Shaping an antibody against an Escherichia coli DUF977 family protein

The starting design is an antibody Fv modelled against a DUF977 family protein from Escherichia coli. It sits across an acidic helix, reaching the target's N-terminal tail and a nearby loop. All structures and binding effects here are model predictions, and experiments might show something different.

Target sequence: MTRAFTPEEREEVKARIVEFVRLSGRETFRQLADKTGVSKTAIRRLSGALAASGDVWLSDCGVFPSEQAYRVWRKTPEKAADPTLIRKLPDGE

Starting design: VH: EVQLQQSGAELVRPGASVKLSCTASGFTITGILMHWVKQRPEQGLEWIGRILPAKGWTRYAPKFQDKATITADTSSNTAYLQLSSLTSEDTAVYYCTRLPLFASLEYSYWGQGTTLTVSS VL: DIQMTQTTSSLSASLGDRVTISCRASQDISNYLNWYQQKPDGTVKLLIYYASNLHSGVPSRFSGSGSGTDYSLTISNLEQEDIATYFCQQDNLSSVTFGGGTKVEIK

Here is the predicted structure of the unmutated complex.
């Protein structure tokens, strides 16, 4: 469905991912694929690269702007009251 | 509001160089591909090239590789187009633009255009 | 490079007419095609992206269709403000190309 990226296009999609994540505070791979128009597989790969460079924080609950943002989100009362949305993570990371 | 504001009209002599500017407001160009497009009177649009400002990475249409130099200054949120060895063929309106990328990146903004006239 | 051909360079139509503008690519571009409107004052605006998606704020009388190599822009009910030149544009891995444009005039 989607064509291959040039290096420049890859970097713009990465920048858009960071922007969406920062504006919303949390994005799933599906949400990012819908917003960027690229495949979920490509989003997973690009988000992995962004996490490796420290530009986002990955979790099984989504993509966050930072680990601190994830920790705040995880402690939100409605998230704490819904055990299906709470994922145990090592403290202090 | 989102805008791309281009520098004013230029009247130059053949053989000179000129540097046109394009300043963005309402968004940061650092991670965004910024494009330049040429339009001669009564003719279509010609893509000159693009830059990714964060990396300084450029691509040019083959026709413009020896004519154009695209740069950017992220601190001033400004992209530049430099044209060298000007001839009458360079007389045109030049646009800076942010073009759509893929199916869901619907953002597109065009500058107002800069008229360049090359005359002896 | 991919060549974009708009075989009609200008057309005249009456207010209220349905106008269709064609654009052909030299190879399959998989709907990575955009349409732009350039008003007589030089102002350029995006109308359609990804072949058929209407850009925010564009009137619903504009629509895009097509696939593969053949694409069309339709104005269902031509209005005075639609006097403009319309360009298709593709984006491949290494370059961008525009069609030659179709100028729309009111009779």
């Amino acid at each position: 469905m989607t064509r291959a990226f040039t290096p420049e296009e890859r970097e713009e999609v990465k920048a858009r991912i960071v922007e969406f994540v920062r504006l919303s505070g949390r994005e799933t791979f599906r949400q990012l694929a819908d917003k960027t128009g690229v495949s979920k597989t490509a989003i997973r790969r690009l988000s992995g690269a962004l996490a490796a460079s420290g530009d986002v924080w990955l979790s099984d609950c989504g993509v966050f702007p930072s680990e601190q943002a994830y920790r705040v989100w995880r402690k939100t009362p409605e998230k704490a009251a819904d055990p299906t949305l709470i994922r145990k993570l090592p403290d202090g990371e | 509001e989102v805008q791309l504001q281009q520098s004013g009209a230029e009247l130059v002599r053949p053989g000179a160089s000129v540097k046109l500017s394009c300043t963005a407001s309402g968004f940061t160009i650092t991670g965004i591909l910024m494009h330049w497009v040429k339009q001669r009177p009564e003719q279509g649009l010609e893509w000159i090239g693009r830059i990714l400002p964060a990396k300084g990475w450029t691509r040019y249409a083959p026709k413009f590789q020896d004519k154009a130099t695209i740069t950017a200054d992220t601190s001033s949120n400004t992209a530049y187009l430099q044209l060298s060895s000007l001839t009458s063929e360079d007389t045109a309106v030049y646009y800076c633009t942010r073009l759509p990328l893929f199916a869901s990146l619907e953002y597109s903004y065009w500058g107002q255009g800069t008229t360049l006239t090359v005359s002896s | 490079d991919i060549q974009m051909t708009q075989t009609t360079s200008s057309l005249s139509a009456s207010l209220g007419d349905r106008v269709t503008i064609s654009c052909r690519a030299s190879q399959d571009i998989s709907n990575y095609l955009n349409w732009y409107q350039q008003k007589p004052d030089g102002t350029v605006k995006l109308l359609i992206y990804y072949a058929s998606n209407l850009h925010s704020g564009v009137p619903s009388r504009f629509s895009g269709s097509g696939s593969g190599t053949d694409y069309s822009l339709t104005i269902s009910n031509l209005e005075q403000e639609d006097i403009a030149t319309y360009f298709c544009q593709q984006d491949n891995l290494s370059s961008v190309t525009f069609g030659g444009g179709t100028k729309v005039e009111i009779k």

Antibody residues carry H: for the heavy chain or L: for the light chain, and target residues have no prefix. Numbering is sequential along each chain.

In CDR-H2, H:Arg50 and H:Arg59 form salt bridges with Glu8, while H:Trp57 lies against Pro7, Glu8 and Glu11. H:Leu33 and H:Leu101 cover the helix around Glu9 and Glu12. H:Phe102 reaches between the tail and Val38, and L:Tyr32 and L:Asp91 meet Arg3. Each step mutates the template, meaning the best design so far.

Q: What does H:Trp57→Lys + H:Phe102→Glu do in CDR-H2 and CDR-H3?

A: It is predicted to impair binding. The tryptophan covers the start of the helix, and the phenylalanine touches Arg3, Phe5, Glu9 and Val38. The variant cannot be placed reliably, but flexible charged side chains are probably poor substitutes for these broad rings.

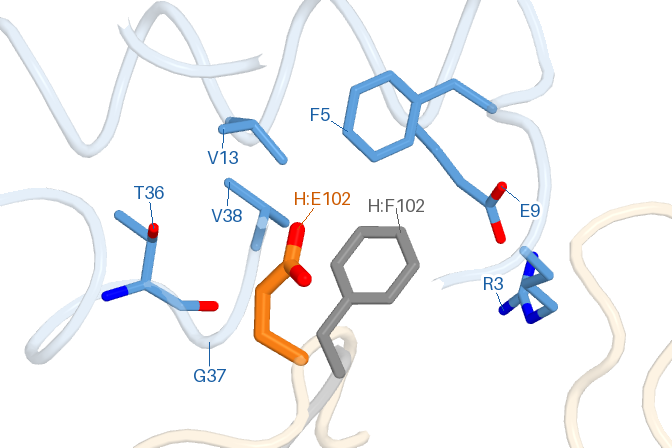
H:Phe102→Glu is overlaid on the template's pose near Arg3, Phe5, Glu9 and Val38, with the old side chain gray, the new one orange and target residues blue. Each close-up shows one of several predicted models, with close polar atoms joined by dashes; the text follows the consensus of the predictions, so the two can differ.

Q: How does H:Arg50→Met + H:Arg98→Asp fare?

A: Predicted affinity falls. H:Arg50 hydrogen-bonds to Thr6 and pairs with Glu8, and methionine has no charge to offer. H:Arg98, at the base of CDR-H3, sits near the like-charged Arg16, so aspartate might seem attractive there. With no trustworthy pose, the effects of the two mutations remain unresolved.

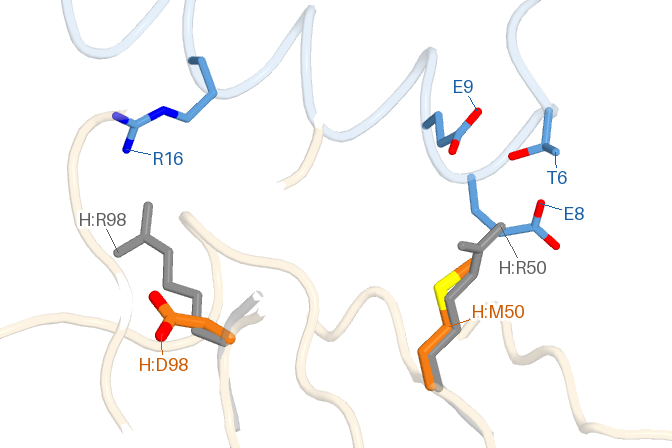
H:Arg50→Met + H:Arg98→Asp is overlaid on the template's pose beside Thr6, Glu8, Glu9 and Arg16.

Q: What about H:Arg98→Lys alone?

A: Computed binding goes down, and the variant's placement is uncertain. Lysine keeps the positive charge, so arginine's shape or hydrogen bonding may matter here. Proximity to Arg16 does not explain the loss.

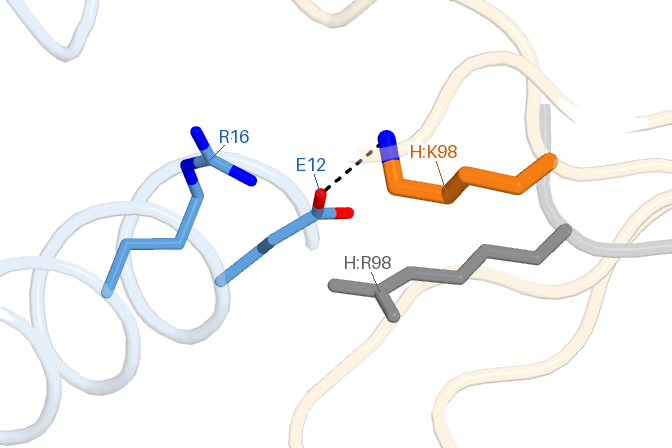
H:Arg98→Lys is shown with Glu12 and Arg16.

Q: What follows from H:Ser104→Leu + L:Leu93→Gly, in CDR-H3 and CDR-L3?

A: Predicted binding is much stronger, and both mutations enter the template. Serine touches only Thr36, whereas leucine spreads over Lys35, Thr36 and Gly37, plausibly burying more surface at that helix end. Position L:93 only grazes the target before and after. Elsewhere, H:Arg50 settles against Glu8 and L:Tyr32 gains a hydrogen bond to the Arg3 backbone. Glycine may allow a closer fit, but neither mutation can be credited alone.

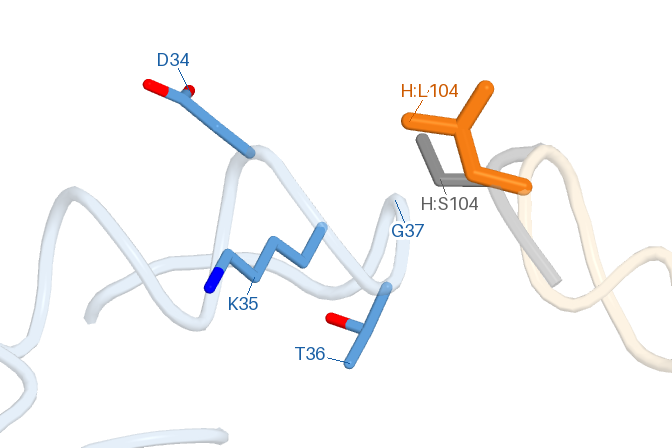
H:Ser104→Leu is shown beside Lys35, Thr36 and Gly37.

Q: What is the effect of H:Arg59→Lys + H:Leu101→Ile, in CDR-H2 and CDR-H3?

A: The pair is predicted to be harmful. Arginine rests on Thr6 and forms a salt bridge with Glu8, but lysine makes no lasting contact, and H:Arg50 also loses its packing against Glu8. Isoleucine keeps leucine's contacts with Glu9 and Glu12, which suggests that the trouble lies at H:59.

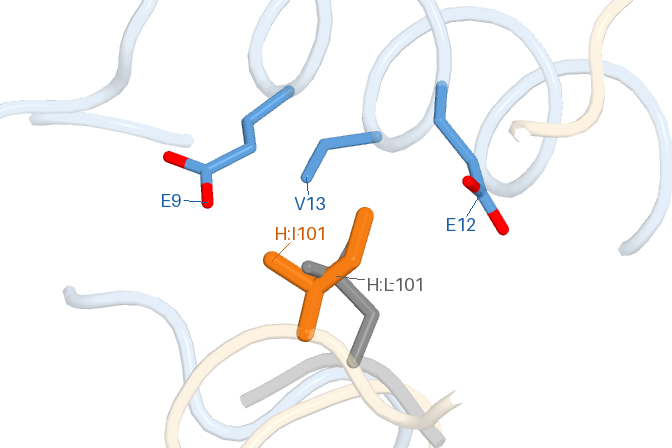
H:Leu101→Ile is shown against Glu9, Glu12 and Val13.

Q: Where does H:Trp57→Arg + H:Arg98→Asp lead?

A: Predicted affinity falls sharply, and no dependable pose emerges. In this template H:Arg98 forms a salt bridge with Glu12, which aspartate would be expected to repel. Removing the ring that covers Pro7, Glu8 and Glu11 may add to the cost.

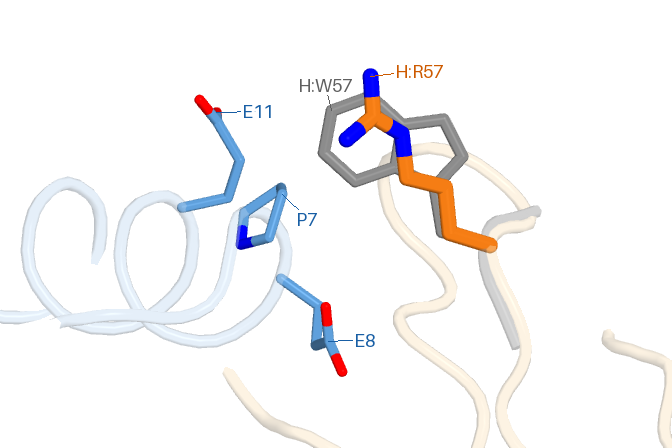
H:Trp57→Arg is overlaid on the template's pose near Pro7, Glu8 and Glu11.

Q: How does the design respond to H:Arg59→Tyr + H:Leu101→Ile?

A: Predicted binding is much weaker. Isoleucine again touches Glu9 and Glu12, while tyrosine holds neither Thr6 nor Glu8. H:Arg50 loses its packing and salt bridge with Glu8, and H:Leu104 leaves Thr36, although L:Tyr32 picks up Thr2. This variant differs from the earlier isoleucine variant only at H:59, so losing the positive charge there plausibly deepens the loss.

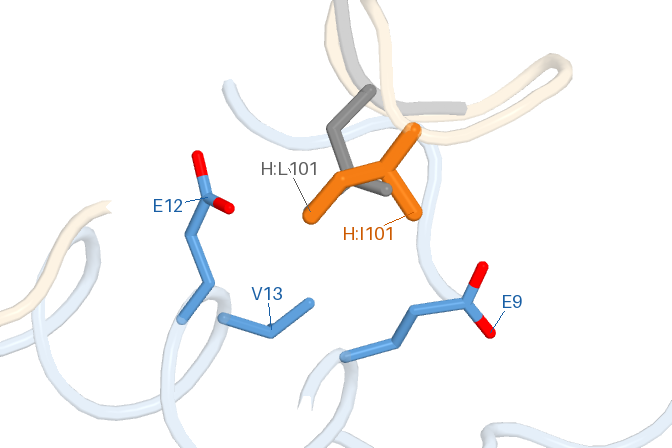
H:Leu101→Ile appears with Glu9, Glu12 and Val13.

Q: What happens with H:Leu33→Lys + H:Phe102→Glu, in CDR-H1 and CDR-H3?

A: Computed binding goes down steeply. In the template, leucine lies against Glu8 and Glu9, and phenylalanine against Arg3, Phe5, Glu9 and Val13. Lysine might seem suited to the acidic helix, but both mutations trade nonpolar packing for charge. That explanation is tentative, since the new pose is unreliable.

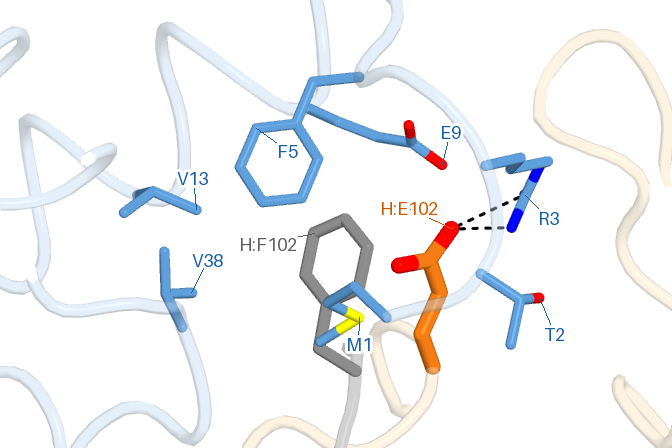
H:Phe102→Glu is shown among Arg3, Phe5, Glu9, Val13 and Val38.

Q: And H:Leu33→Trp + H:Arg50→Lys?

A: This is predicted to impair binding severely. Both original residues press on Glu8, the arginine also pairing with its charge. The variant has no clear placement, but tryptophan may crowd this spot, and lysine may not reproduce arginine's geometry.

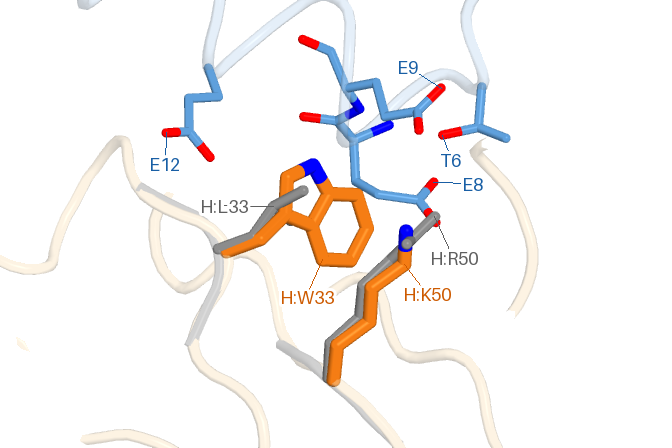
H:Leu33→Trp + H:Arg50→Lys is overlaid on the template's pose by Thr6, Glu8, Glu9 and Glu12.

Q: What comes of H:Phe102→Trp + L:Asn92→Gly, in CDR-H3 and CDR-L3?

A: The pair is predicted to be harmless but brings no gain, so the template stays. Tryptophan keeps Arg3 and Phe5, exchanges Glu9 and Val13 for Gly37 and Val38, and hydrogen-bonds to the Gly37 backbone. Position L:92 skims Arg3 either way, and H:Arg50 gains a hydrogen bond to Thr6. Another aromatic ring seems acceptable at H:102.

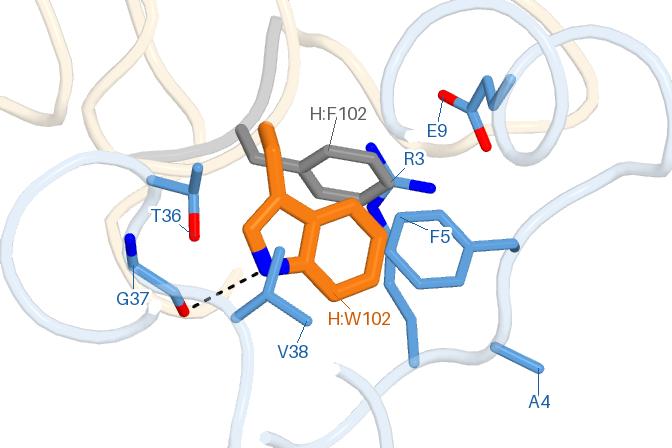
H:Phe102→Trp is shown with Arg3, Phe5, Gly37 and Val38.

Q: What does H:Leu33→Pro do by itself?

A: Predicted affinity falls a long way. Proline touches Glu12 but loses leucine's packing on Glu8 and Glu9. The backbone hydrogen bond to Glu12 also disappears, consistent with proline having no amide hydrogen to donate. The disturbance spreads, as H:Arg50, H:Arg59 and H:Phe102 lose packing against Glu8, Thr6 and Arg3, respectively.

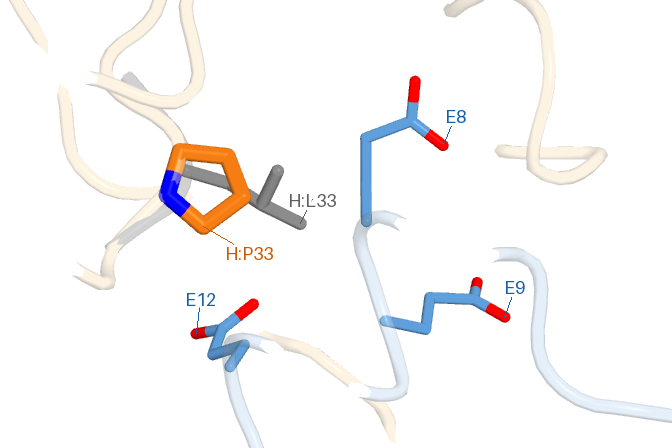
H:Leu33→Pro is shown beside Glu8, Glu9 and Glu12.

Q: How does H:Leu33→Glu + H:Arg59→Tyr turn out?

A: It is predicted to be very harmful, and the binding position is left in doubt. An acid replaces the leucine next to Glu8, Glu9 and Glu12, while an arginine that pairs with Glu8 is removed. Added repulsion and lost attraction are a likely explanation.

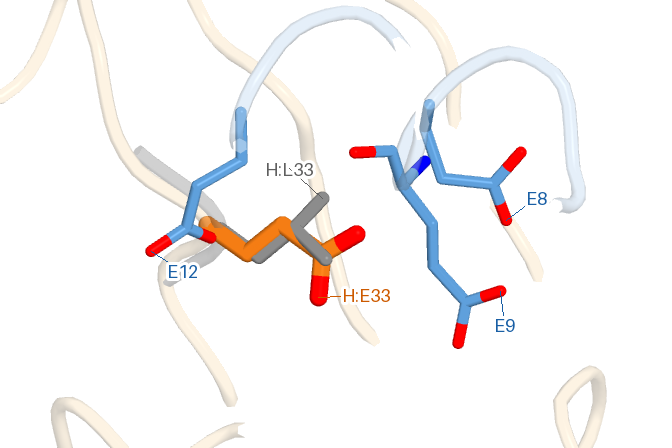
H:Leu33→Glu is overlaid on the template's pose with Glu8, Glu9 and Glu12.

Q: What about L:Asn92→Val in CDR-L3?

A: Predicted affinity rises, and the mutation joins the template. Valine, like asparagine, only brushes Arg3, so its own contacts do not explain the gain. Elsewhere, H:Arg50 hydrogen-bonds to Thr6, H:Arg59 leans on Glu8, H:Phe102 exchanges Glu9 for Gly37, and H:Leu104 releases Gly37. The branched side chain may act indirectly by adjusting how the loops sit.

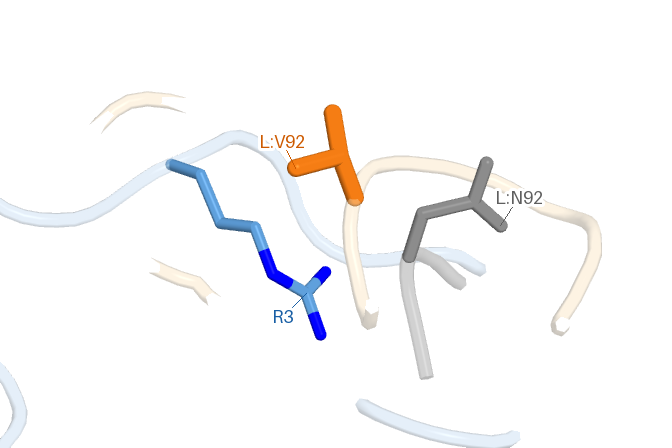
L:Asn92→Val is shown near Arg3.

Q: What results from H:Phe102→Leu + L:Tyr32→Trp, in CDR-H3 and CDR-L1?

A: Predicted binding is weaker. Phenylalanine nestles among Thr2, Arg3, Phe5, Val13, Gly37 and Val38, whereas leucine moves to Arg16, Phe20 and Thr36, and H:Leu104 loses contact with Phe20. Tryptophan stays on Arg3 without tyrosine's hydrogen bond. Leucine may be too small to fill the ring's site.

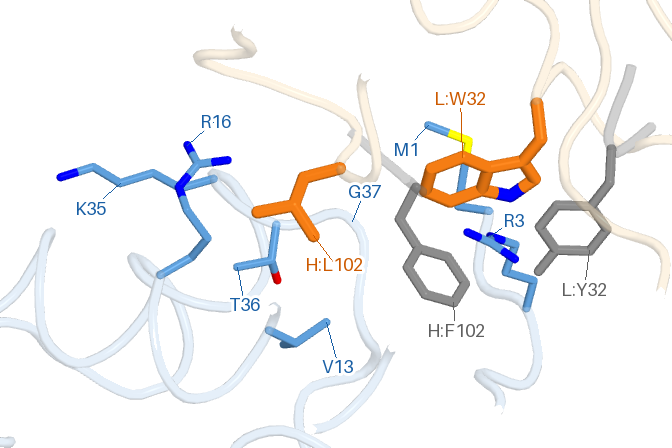
H:Phe102→Leu + L:Tyr32→Trp is shown with Arg3, Val13, Arg16 and Thr36.

Q: How does L:Tyr32→Trp behave on its own?

A: Computed binding is about the same, and the template is retained. The larger ring still lies on Arg3, though the hydrogen bond to its backbone is gone and H:Phe102 loses Thr2. That bond therefore seems dispensable, and H:Phe102→Leu is the likely cause of the previous step's loss.

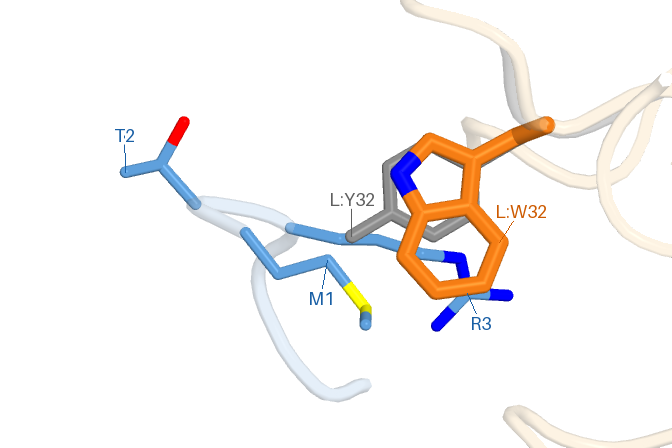
L:Tyr32→Trp is shown beside Met1, Thr2 and Arg3.

Q: What does H:Gly31→Ser + L:Tyr32→Trp do in CDR-H1 and CDR-L1?

A: Predicted affinity holds about level, and neither mutation is kept. Serine, like glycine, hardly reaches Glu12 and Ala15. Tryptophan touches Met1 and Arg3, again without the hydrogen bond. H:Ile32 gains contact with Glu12, while H:Phe102 loses Thr2 and H:Leu104 loses Val13, so gains and losses may cancel.

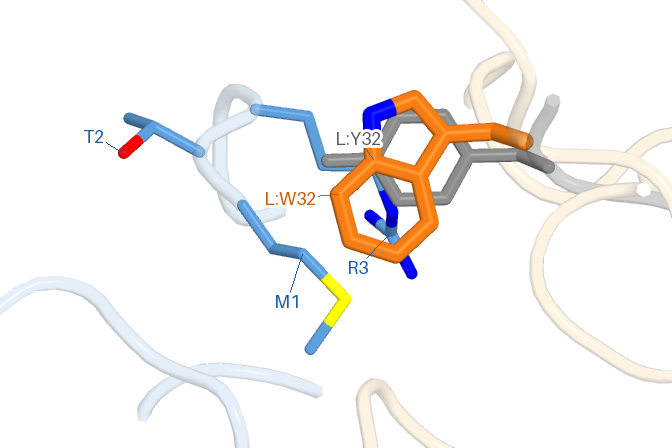
L:Tyr32→Trp appears with Met1, Thr2 and Arg3.

The best design overall carries H:Ser104→Leu + L:Asn92→Val + L:Leu93→Gly. Its predicted binding is much stronger than that of the start, and its interface is modelled with moderate confidence.

Final design: VH: EVQLQQSGAELVRPGASVKLSCTASGFTITGILMHWVKQRPEQGLEWIGRILPAKGWTRYAPKFQDKATITADTSSNTAYLQLSSLTSEDTAVYYCTRLPLFALLEYSYWGQGTTLTVSS VL: DIQMTQTTSSLSASLGDRVTISCRASQDISNYLNWYQQKPDGTVKLLIYYASNLHSGVPSRFSGSGSGTDYSLTISNLEQEDIATYFCQQDVGSSVTFGGGTKVEIK

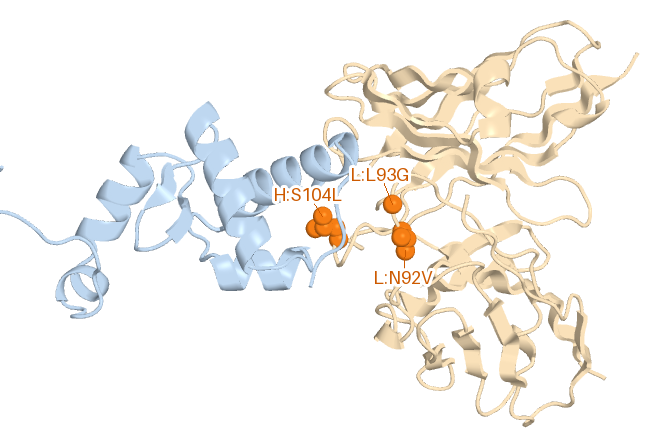
The whole final complex shows the target in pale blue and the binder in pale orange, with side chains that differ from the start as orange spheres.

Along this target's acidic helix, the predictions favor arginines combined with nonpolar packing. H:Arg50 pairs with Glu8 and Glu9, H:Arg59 pairs with Glu8, and H:98 prefers arginine to lysine. H:Leu33, H:Trp57 and H:Leu101 cover the helix, with the H:33 backbone hydrogen-bonding to Glu12.

Between the tail and the loop, they favor an aromatic ring at H:102, while Arg3 is met by L:Asp91 and either tyrosine or tryptophan at L:32. The favored design also has leucine at H:104, finally resting on Val13, Arg16, Phe20 and Thr36, with valine at L:92 and glycine at L:93 on the rim.

The predictions argue against proline at H:33. They also discourage charges in place of H:Leu33, H:Trp57 or H:Phe102, and replacement of the arginines facing Glu8, though that evidence comes from paired mutations.